# Substitutions in a minibinder against L-2-amino-thiazoline-4-carboxylic acid hydrolase

The binder covered a largely helical surface of L-2-amino-thiazoline-4-carboxylic acid hydrolase from Methanomicrobiaceae, where the N-terminal region and a later helix present nonpolar side chains among lysines and arginines. All structures and binding effects described here were computed, and experiments might show otherwise.

Target sequence: MVQQLQREIPAEKRWDIATRCSDMMPFVYSQAFRKIAPERQEEINKAETEIWREFGKRQGDIAKSIGYPVSSATEVAKTFNEISRTILGPQLQCRITQEKGDSVTIITEQCPMATNTERFGAEARHTCELCNAYGKASIESLNPKYHISSERHMCMGDSSCQMTIKKT

Starting binder, 79 residues: MSSEDKKKLEDAKYAAFILLGSFIPDPDVLDSFAEDLDNAKDIEEIRAVMEEYYNRYLPAIQSIVSLEYFMDNVEDIMN

The predicted pose of the binder on its target:
Amino acid sequence: MVQQLQREIPAEKRWDIATRCSDMMPFVYSQAFRKIAPERQEEINKAETEIWREFGKRQGDIAKSIGYPVSSATEVAKTFNEISRTILGPQLQCRITQEKGDSVTIITEQCPMATNTERFGAEARHTCELCNAYGKASIESLNPKYHISSERHMCMGDSSCQMTIKKT
Amino acid sequence: MSSEDKKKLEDAKYAAFILLGSFIPDPDVLDSFAEDLDNAKDIEEIRAVMEEYYNRYLPAIQSIVSLEYFMDNVEDIMN
């Protein structure tokens, strides 16, 4: 297959493909384990939530390593979005709206977590728990002077996800 | 077919090979999948190839992930 291509696949396409691969694997394993041990749903839920919380905790180390700024709500939100998009891929589409008093709102209109929740038949409330654990741990790791709250959730049927980052 | 359309078709073939082919453990089956993808002339033929290999050779994942999942991702990457 690759040997017969007319051209090298661009880095952007390889990133897109790689992140679609990695985005599906949590759902593939989750569904497989839930079929094997249907009586242990809550234990699986807790384990998955801890994994996503730990994932969020890495944001601070990543930001330091790359030199990404974290000194304001805007900087924290942009850094959070850039690292999250790197990991989840170009299907994560967000915009950031500046608010008063060192505060921002992140609007997410496309997200592989929401898409895969639907496509794999995952429990929407649980996906929201994973995303909340990830988001809270991420912001605390980036700058503990800030917190994140979620007002709208695509996985629960809203047209977008809406999150606010501001000082604690 | 235009140069841009040829690039899109190549992207779709590579996406199909990586996304679905990652679940094909038998190297002879994987080689056959690659050959059939190489011979596909448009997205409809890519879909038919993916459907054949999904249904015939990938029973382990059929109860976990749908063919539609793979097809939607391939089409998104092509466009």

Initially, binder helix 1 ran from the target's N-terminus to its M24, a binder loop reached target V28, A32 and K35, and helix 4 faced target R20 and R119. Each round modified the running best, beginning with this design.

## Round 1: D38→E and I77→F

For this binder, D38→E with I77→F was predicted to hinder binding. Binder E38 added a hydrogen bond to the backbone of target Q4. F77 still lay against target I17 and R20 and reached D16, but lost the backbone hydrogen bond to target K13. Packing against target M1 and L5 also disappeared, and the pair was discarded.

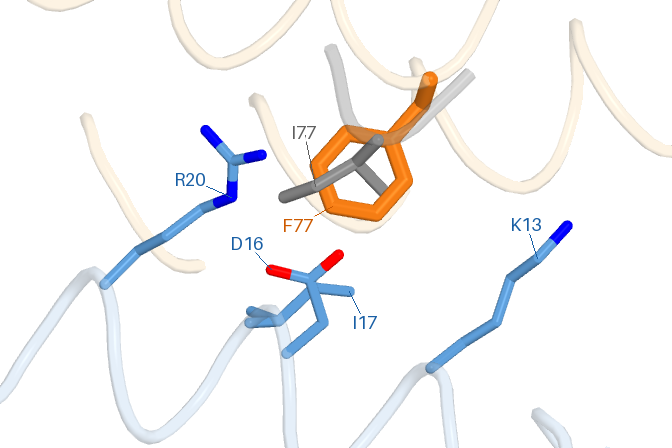
I77→F beside target K13, D16, I17 and R20, with the old side chain gray, the new one orange and target residues blue. The close-ups each come from a single predicted structure, whose polar contacts are dashed; the text follows the consensus of the predictions, so the two can differ.

## Round 2: F17→L and I64→R

The F17→L, I64→R mutant was computationally classified as affinity-reducing. Binder F17 had touched target M1, and I64 had rested on target V28 and A32. The variant could not be placed reliably, but arginine's charge plausibly suited that nonpolar patch poorly.

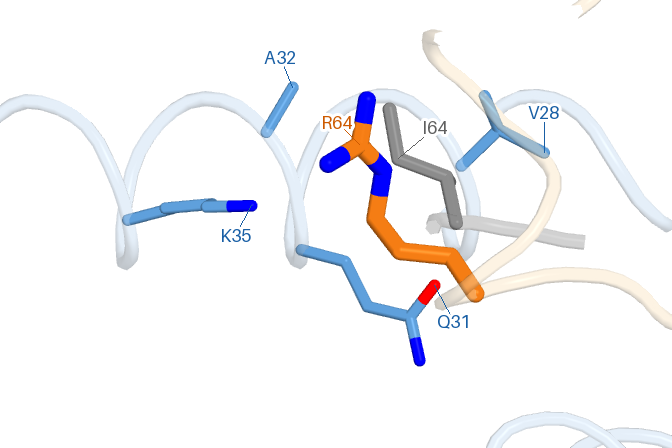
I64→R beside target V28, Q31, A32 and K35.

## Round 3: N73→A and I77→F

As a variant of the running best, N73→A with I77→F was predicted to be a far weaker binder, and its position was uncertain. Alanine could not make the side-chain hydrogen bond that binder N73 offered target R20. This may have compounded a cost of F77, although neither substitution was tested alone.

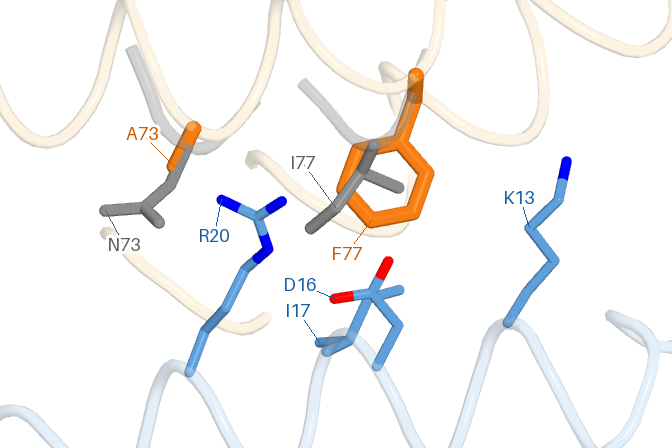
N73→A and I77→F with target K13, D16, I17 and R20.

## Round 4: E10→D and M78→W

With E10→D and M78→W, the binder ranked below the running best in predicted binding. The shorter D10 only grazed target I9, giving up glutamate's salt bridge to target R7 and contacts with L5 and Q6. Binder M78 had brushed target K13, whereas tryptophan found no lasting partner.

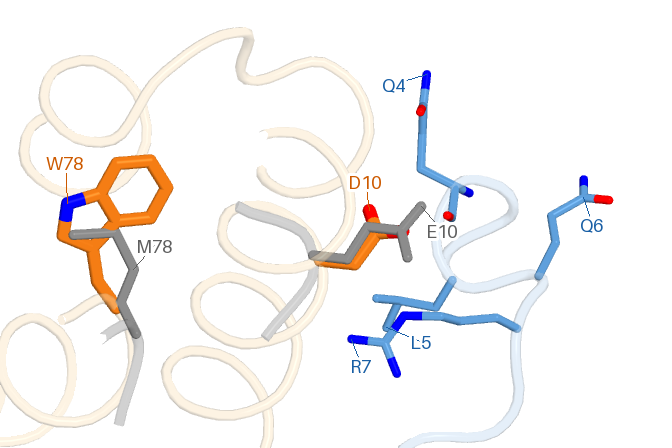
E10→D and M78→W with target Q4, L5, Q6 and R7.

## Round 5: D11→L and D72→N

For this binder, D11→L with D72→N was predicted to be roughly binding-neutral. Binder L11 exchanged salt bridges to target R7 and K13 for packing on I9, while N72 lost the bridge to target R119. The new packing and a hydrogen bond from binder Y69 to target N116 may have compensated. The starting design remained the running best.

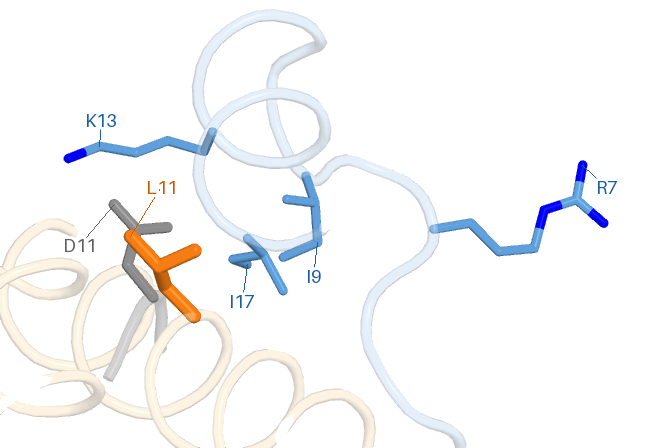
D11→L among target R7, I9, K13 and I17.

## Round 6: E10→L and F70→L

The prediction classified the E10→L, F70→L mutant as affinity-enhancing, and both substitutions were carried forward. Binder L10 left target L5, Q6 and R7 to lie against I9, while L70 kept phenylalanine's contact with target M24. Binder I18 also reached target C21, and binder Y69 hydrogen-bonded to target N116. These gains probably outweighed the lost polar contacts, including binder D11's bridge to target K13.

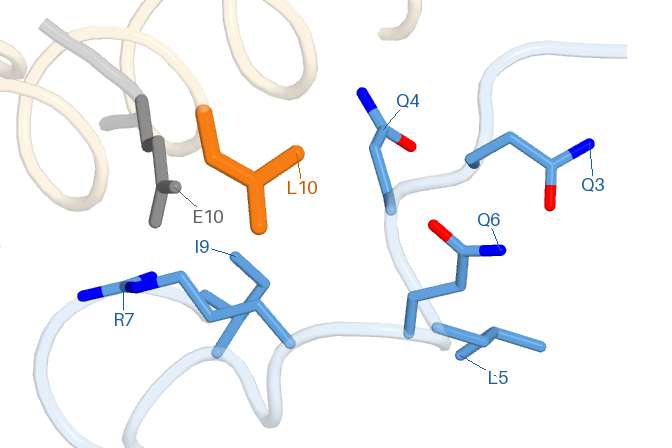
E10→L near target L5, Q6, R7 and I9.

## Round 7: Y69→Q and D72→W

The variant carrying Y69→Q and D72→W was modelled as a far weaker binder than the running best. Binder Y69 had contacted target M24, N116, R119 and F120, and binder D72 had paired with that arginine. No dependable complex emerged, perhaps because the ring and the charge were removed together.

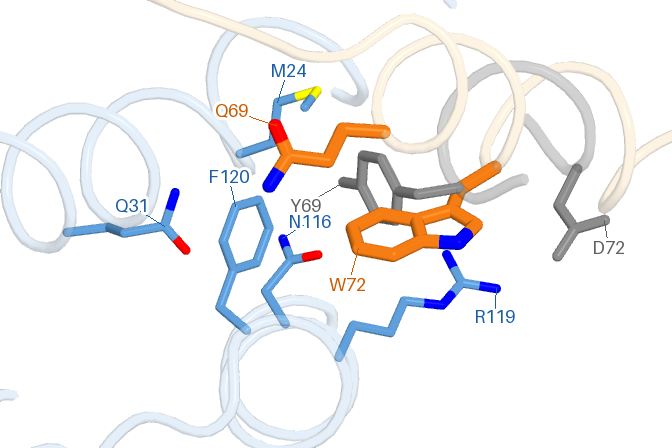
Y69→Q and D72→W with target M24, N116, R119 and F120.

## Round 8: D38→V and N73→R

With D38→V and N73→R, the design was expected to rank below the running best as a binder. Binder V38 packed against target M1 and L5, where aspartate had only skimmed M1. R73 gained a salt bridge to target D23 and a hydrogen bond to Q91, but brought positive charge close to target R20, asparagine's former partner. Repulsion may have outweighed the added contacts.

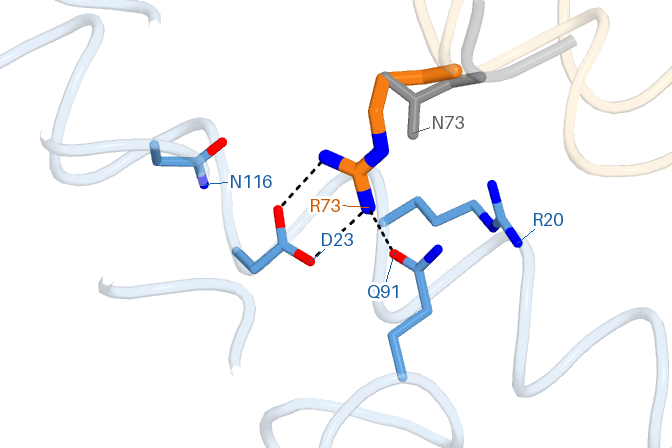
N73→R among target R20, D23, Q91 and N116.

## Round 9: Y14→E and D76→L

For this binder, Y14→E with D76→L was predicted to hinder binding severely, leaving no trustworthy placement. Binder Y14 had covered target I9 and I17, and D76 had formed a salt bridge with target R20. Both sites were probably mismatched, with a charge facing isoleucines and a leucine facing arginine.

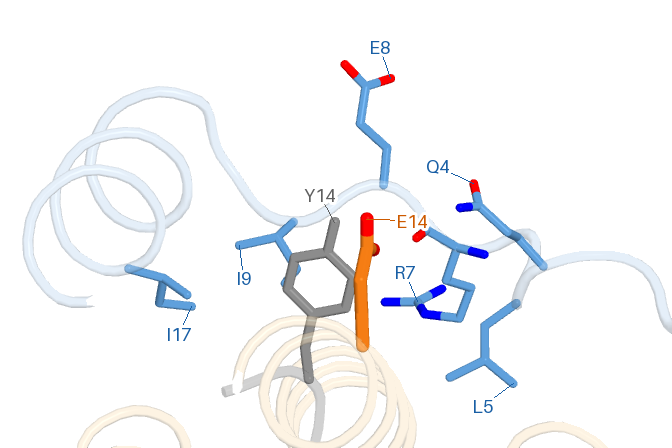
Y14→E near target L5, I9 and I17.

## Round 10: D11→K and A15→W

The D11→K, A15→W mutant was computed to be strongly affinity-reducing. Binder D11 had lain against target K13, and A15 against target I17. Repulsion between lysines or crowding by tryptophan could explain the result, although the variant's contacts were unresolved.

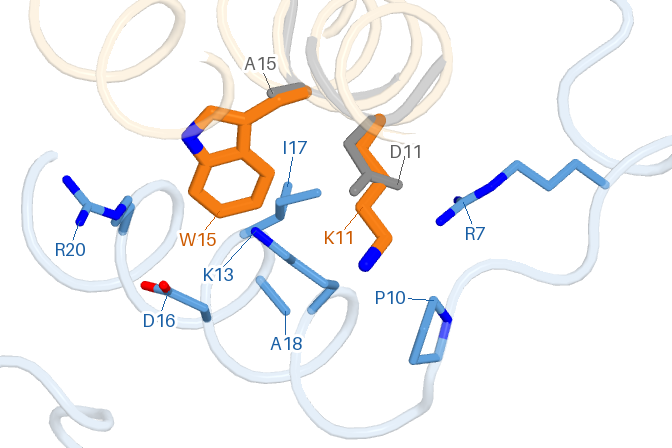
D11→K and A15→W laid onto the earlier design's pose, near target R7, K13, I17 and R20.

## Round 11: D11→W and S63→D

As a variant of the running best, D11→W with S63→D was a stronger predicted binder, and both were kept. Binder W11 retained contact with target K13 and extended over I9 and P10. D63 replaced serine's hydrogen bonds to target K35 with a salt bridge. Broader nonpolar coverage, charge pairing or both may have contributed.

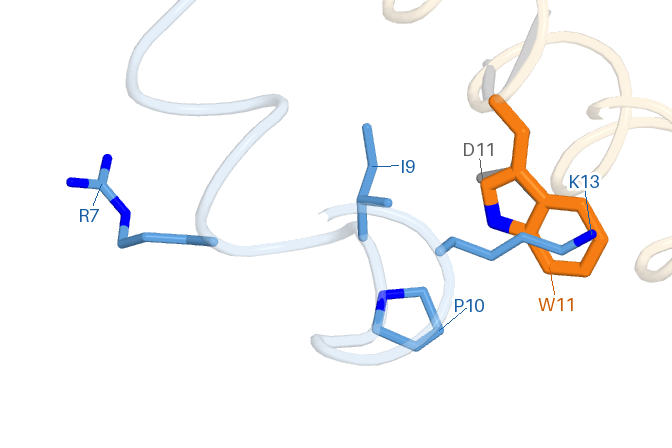
D11→W beside target R7, I9, P10 and K13.

## Round 12: I64→A and Y69→F

With I64→A and Y69→F, the binder fell far below the running best in predicted affinity. Binder A64 scarcely reached target V28 and no longer met A32. F69 stayed against target M24, R119 and F120 but, lacking the hydroxyl, lost the hydrogen bond to N116. The effects of these two losses could not be separated.

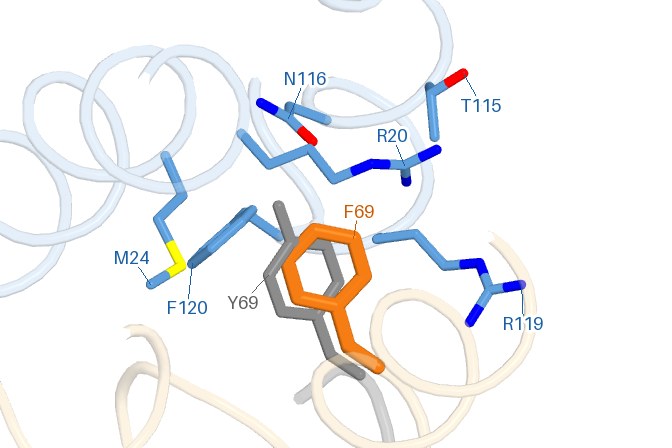
Y69→F among target M24, N116, R119 and F120.

## Round 13: L20→Q and F23→L

For this binder, L20→Q with F23→L was predicted to help binding, and the variant became the running best. Neither residue at binder position 20 touched the target consistently. Binder L23 kept target M24 and V28 but lost M25; binder D63 gained packing on target K35, and binder L70 left target M24. These contacts did not readily explain the improvement.

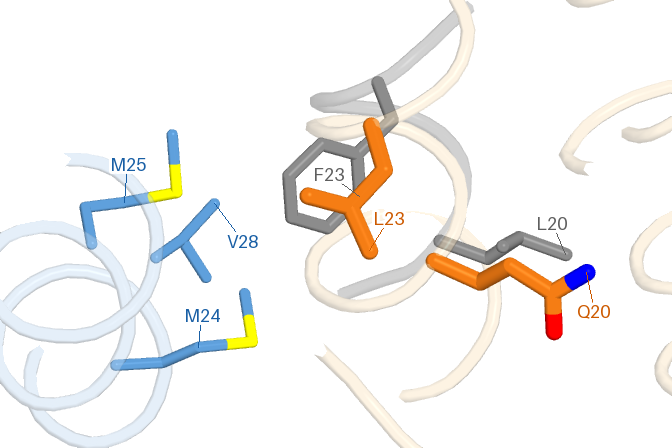
L20→Q and F23→L with target M24, M25 and V28.

## Round 14: Y69→S and N73→Q

Modelling classified the Y69→S, N73→Q mutant as strongly affinity-reducing, without settling on a bound arrangement. Serine was presumably too small to span target M24, N116, R119 and F120 as tyrosine had, and the longer glutamine may have disturbed the hydrogen bond to target R20.

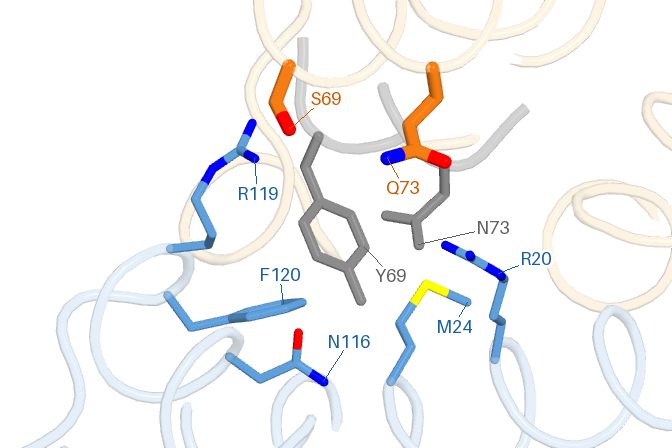
Y69→S and N73→Q superimposed on the earlier design's pose, with target R20, M24, N116, R119 and F120.

## Round 15: Y14→R and L19→E

Relative to the running best, Y14→R with L19→E gave a far weaker predicted binder. Binder Y14 had covered target L5, I9 and I17, and L19 had rested on target R20 and C21. Charges probably disrupted this packing, even with an arginine near E19, but no reliable structure was obtained.

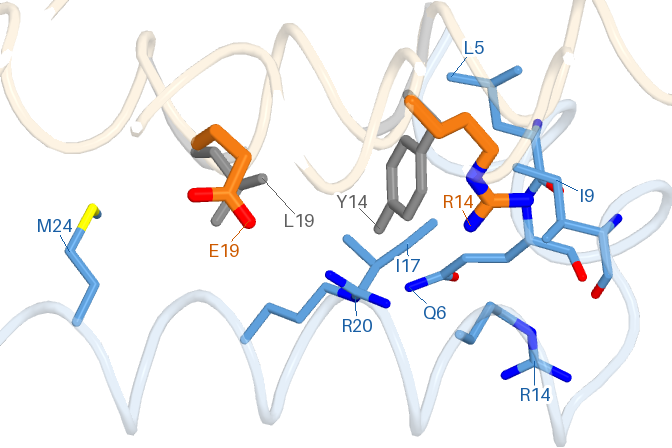
Y14→R and L19→E overlaid on the earlier design's pose, with target L5, I9, I17 and R20.

## The design with E10→L, D11→W, L20→Q, F23→L, S63→D and F70→L

The overall best design combined the substitutions of rounds 6, 11 and 13. It ranked far above the start in predicted binding, with a confidently modelled interface.

Final sequence: MSSEDKKKLLWAKYAAFILQGSLIPDPDVLDSFAEDLDNAKDIEEIRAVMEEYYNRYLPAIQDIVSLEYLMDNVEDIMN

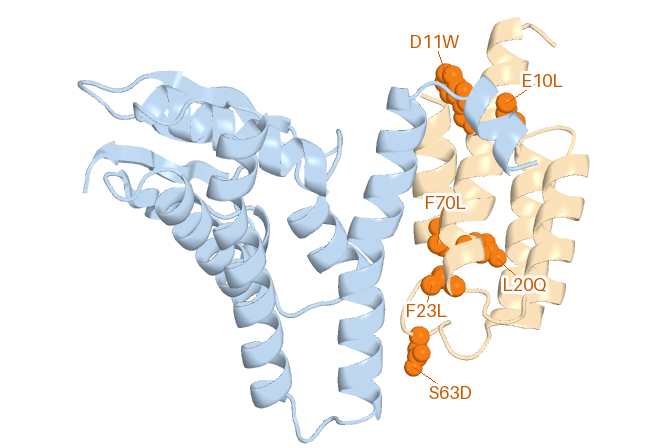
The final complex, with the target pale blue, the binder pale orange and side chains that differ from the start as orange spheres.

The predictions favored a nonpolar face on binder helix 1: L10, W11 and Y14 around target I9, a small A15 against target I17, and I18, L19 and L23 along target I17 to V28. In the loop, they favored a bulky aliphatic I64 on target V28 and A32, with an acidic D63 beside target K35. On helix 4, they favored keeping Y69, with its ring on target M24 and F120 and its hydrogen bond to N116, together with N73, acidic D76 and aliphatic I77 around target R20.

Because substitutions came in pairs, the lessons for single positions remain inferences. The predictions favored avoiding charge at binder positions 14, 19 and 64, positive residues beside target K13 or R20, aromatic bulk at binder positions 15 and 77, and smaller side chains at 64 and 69.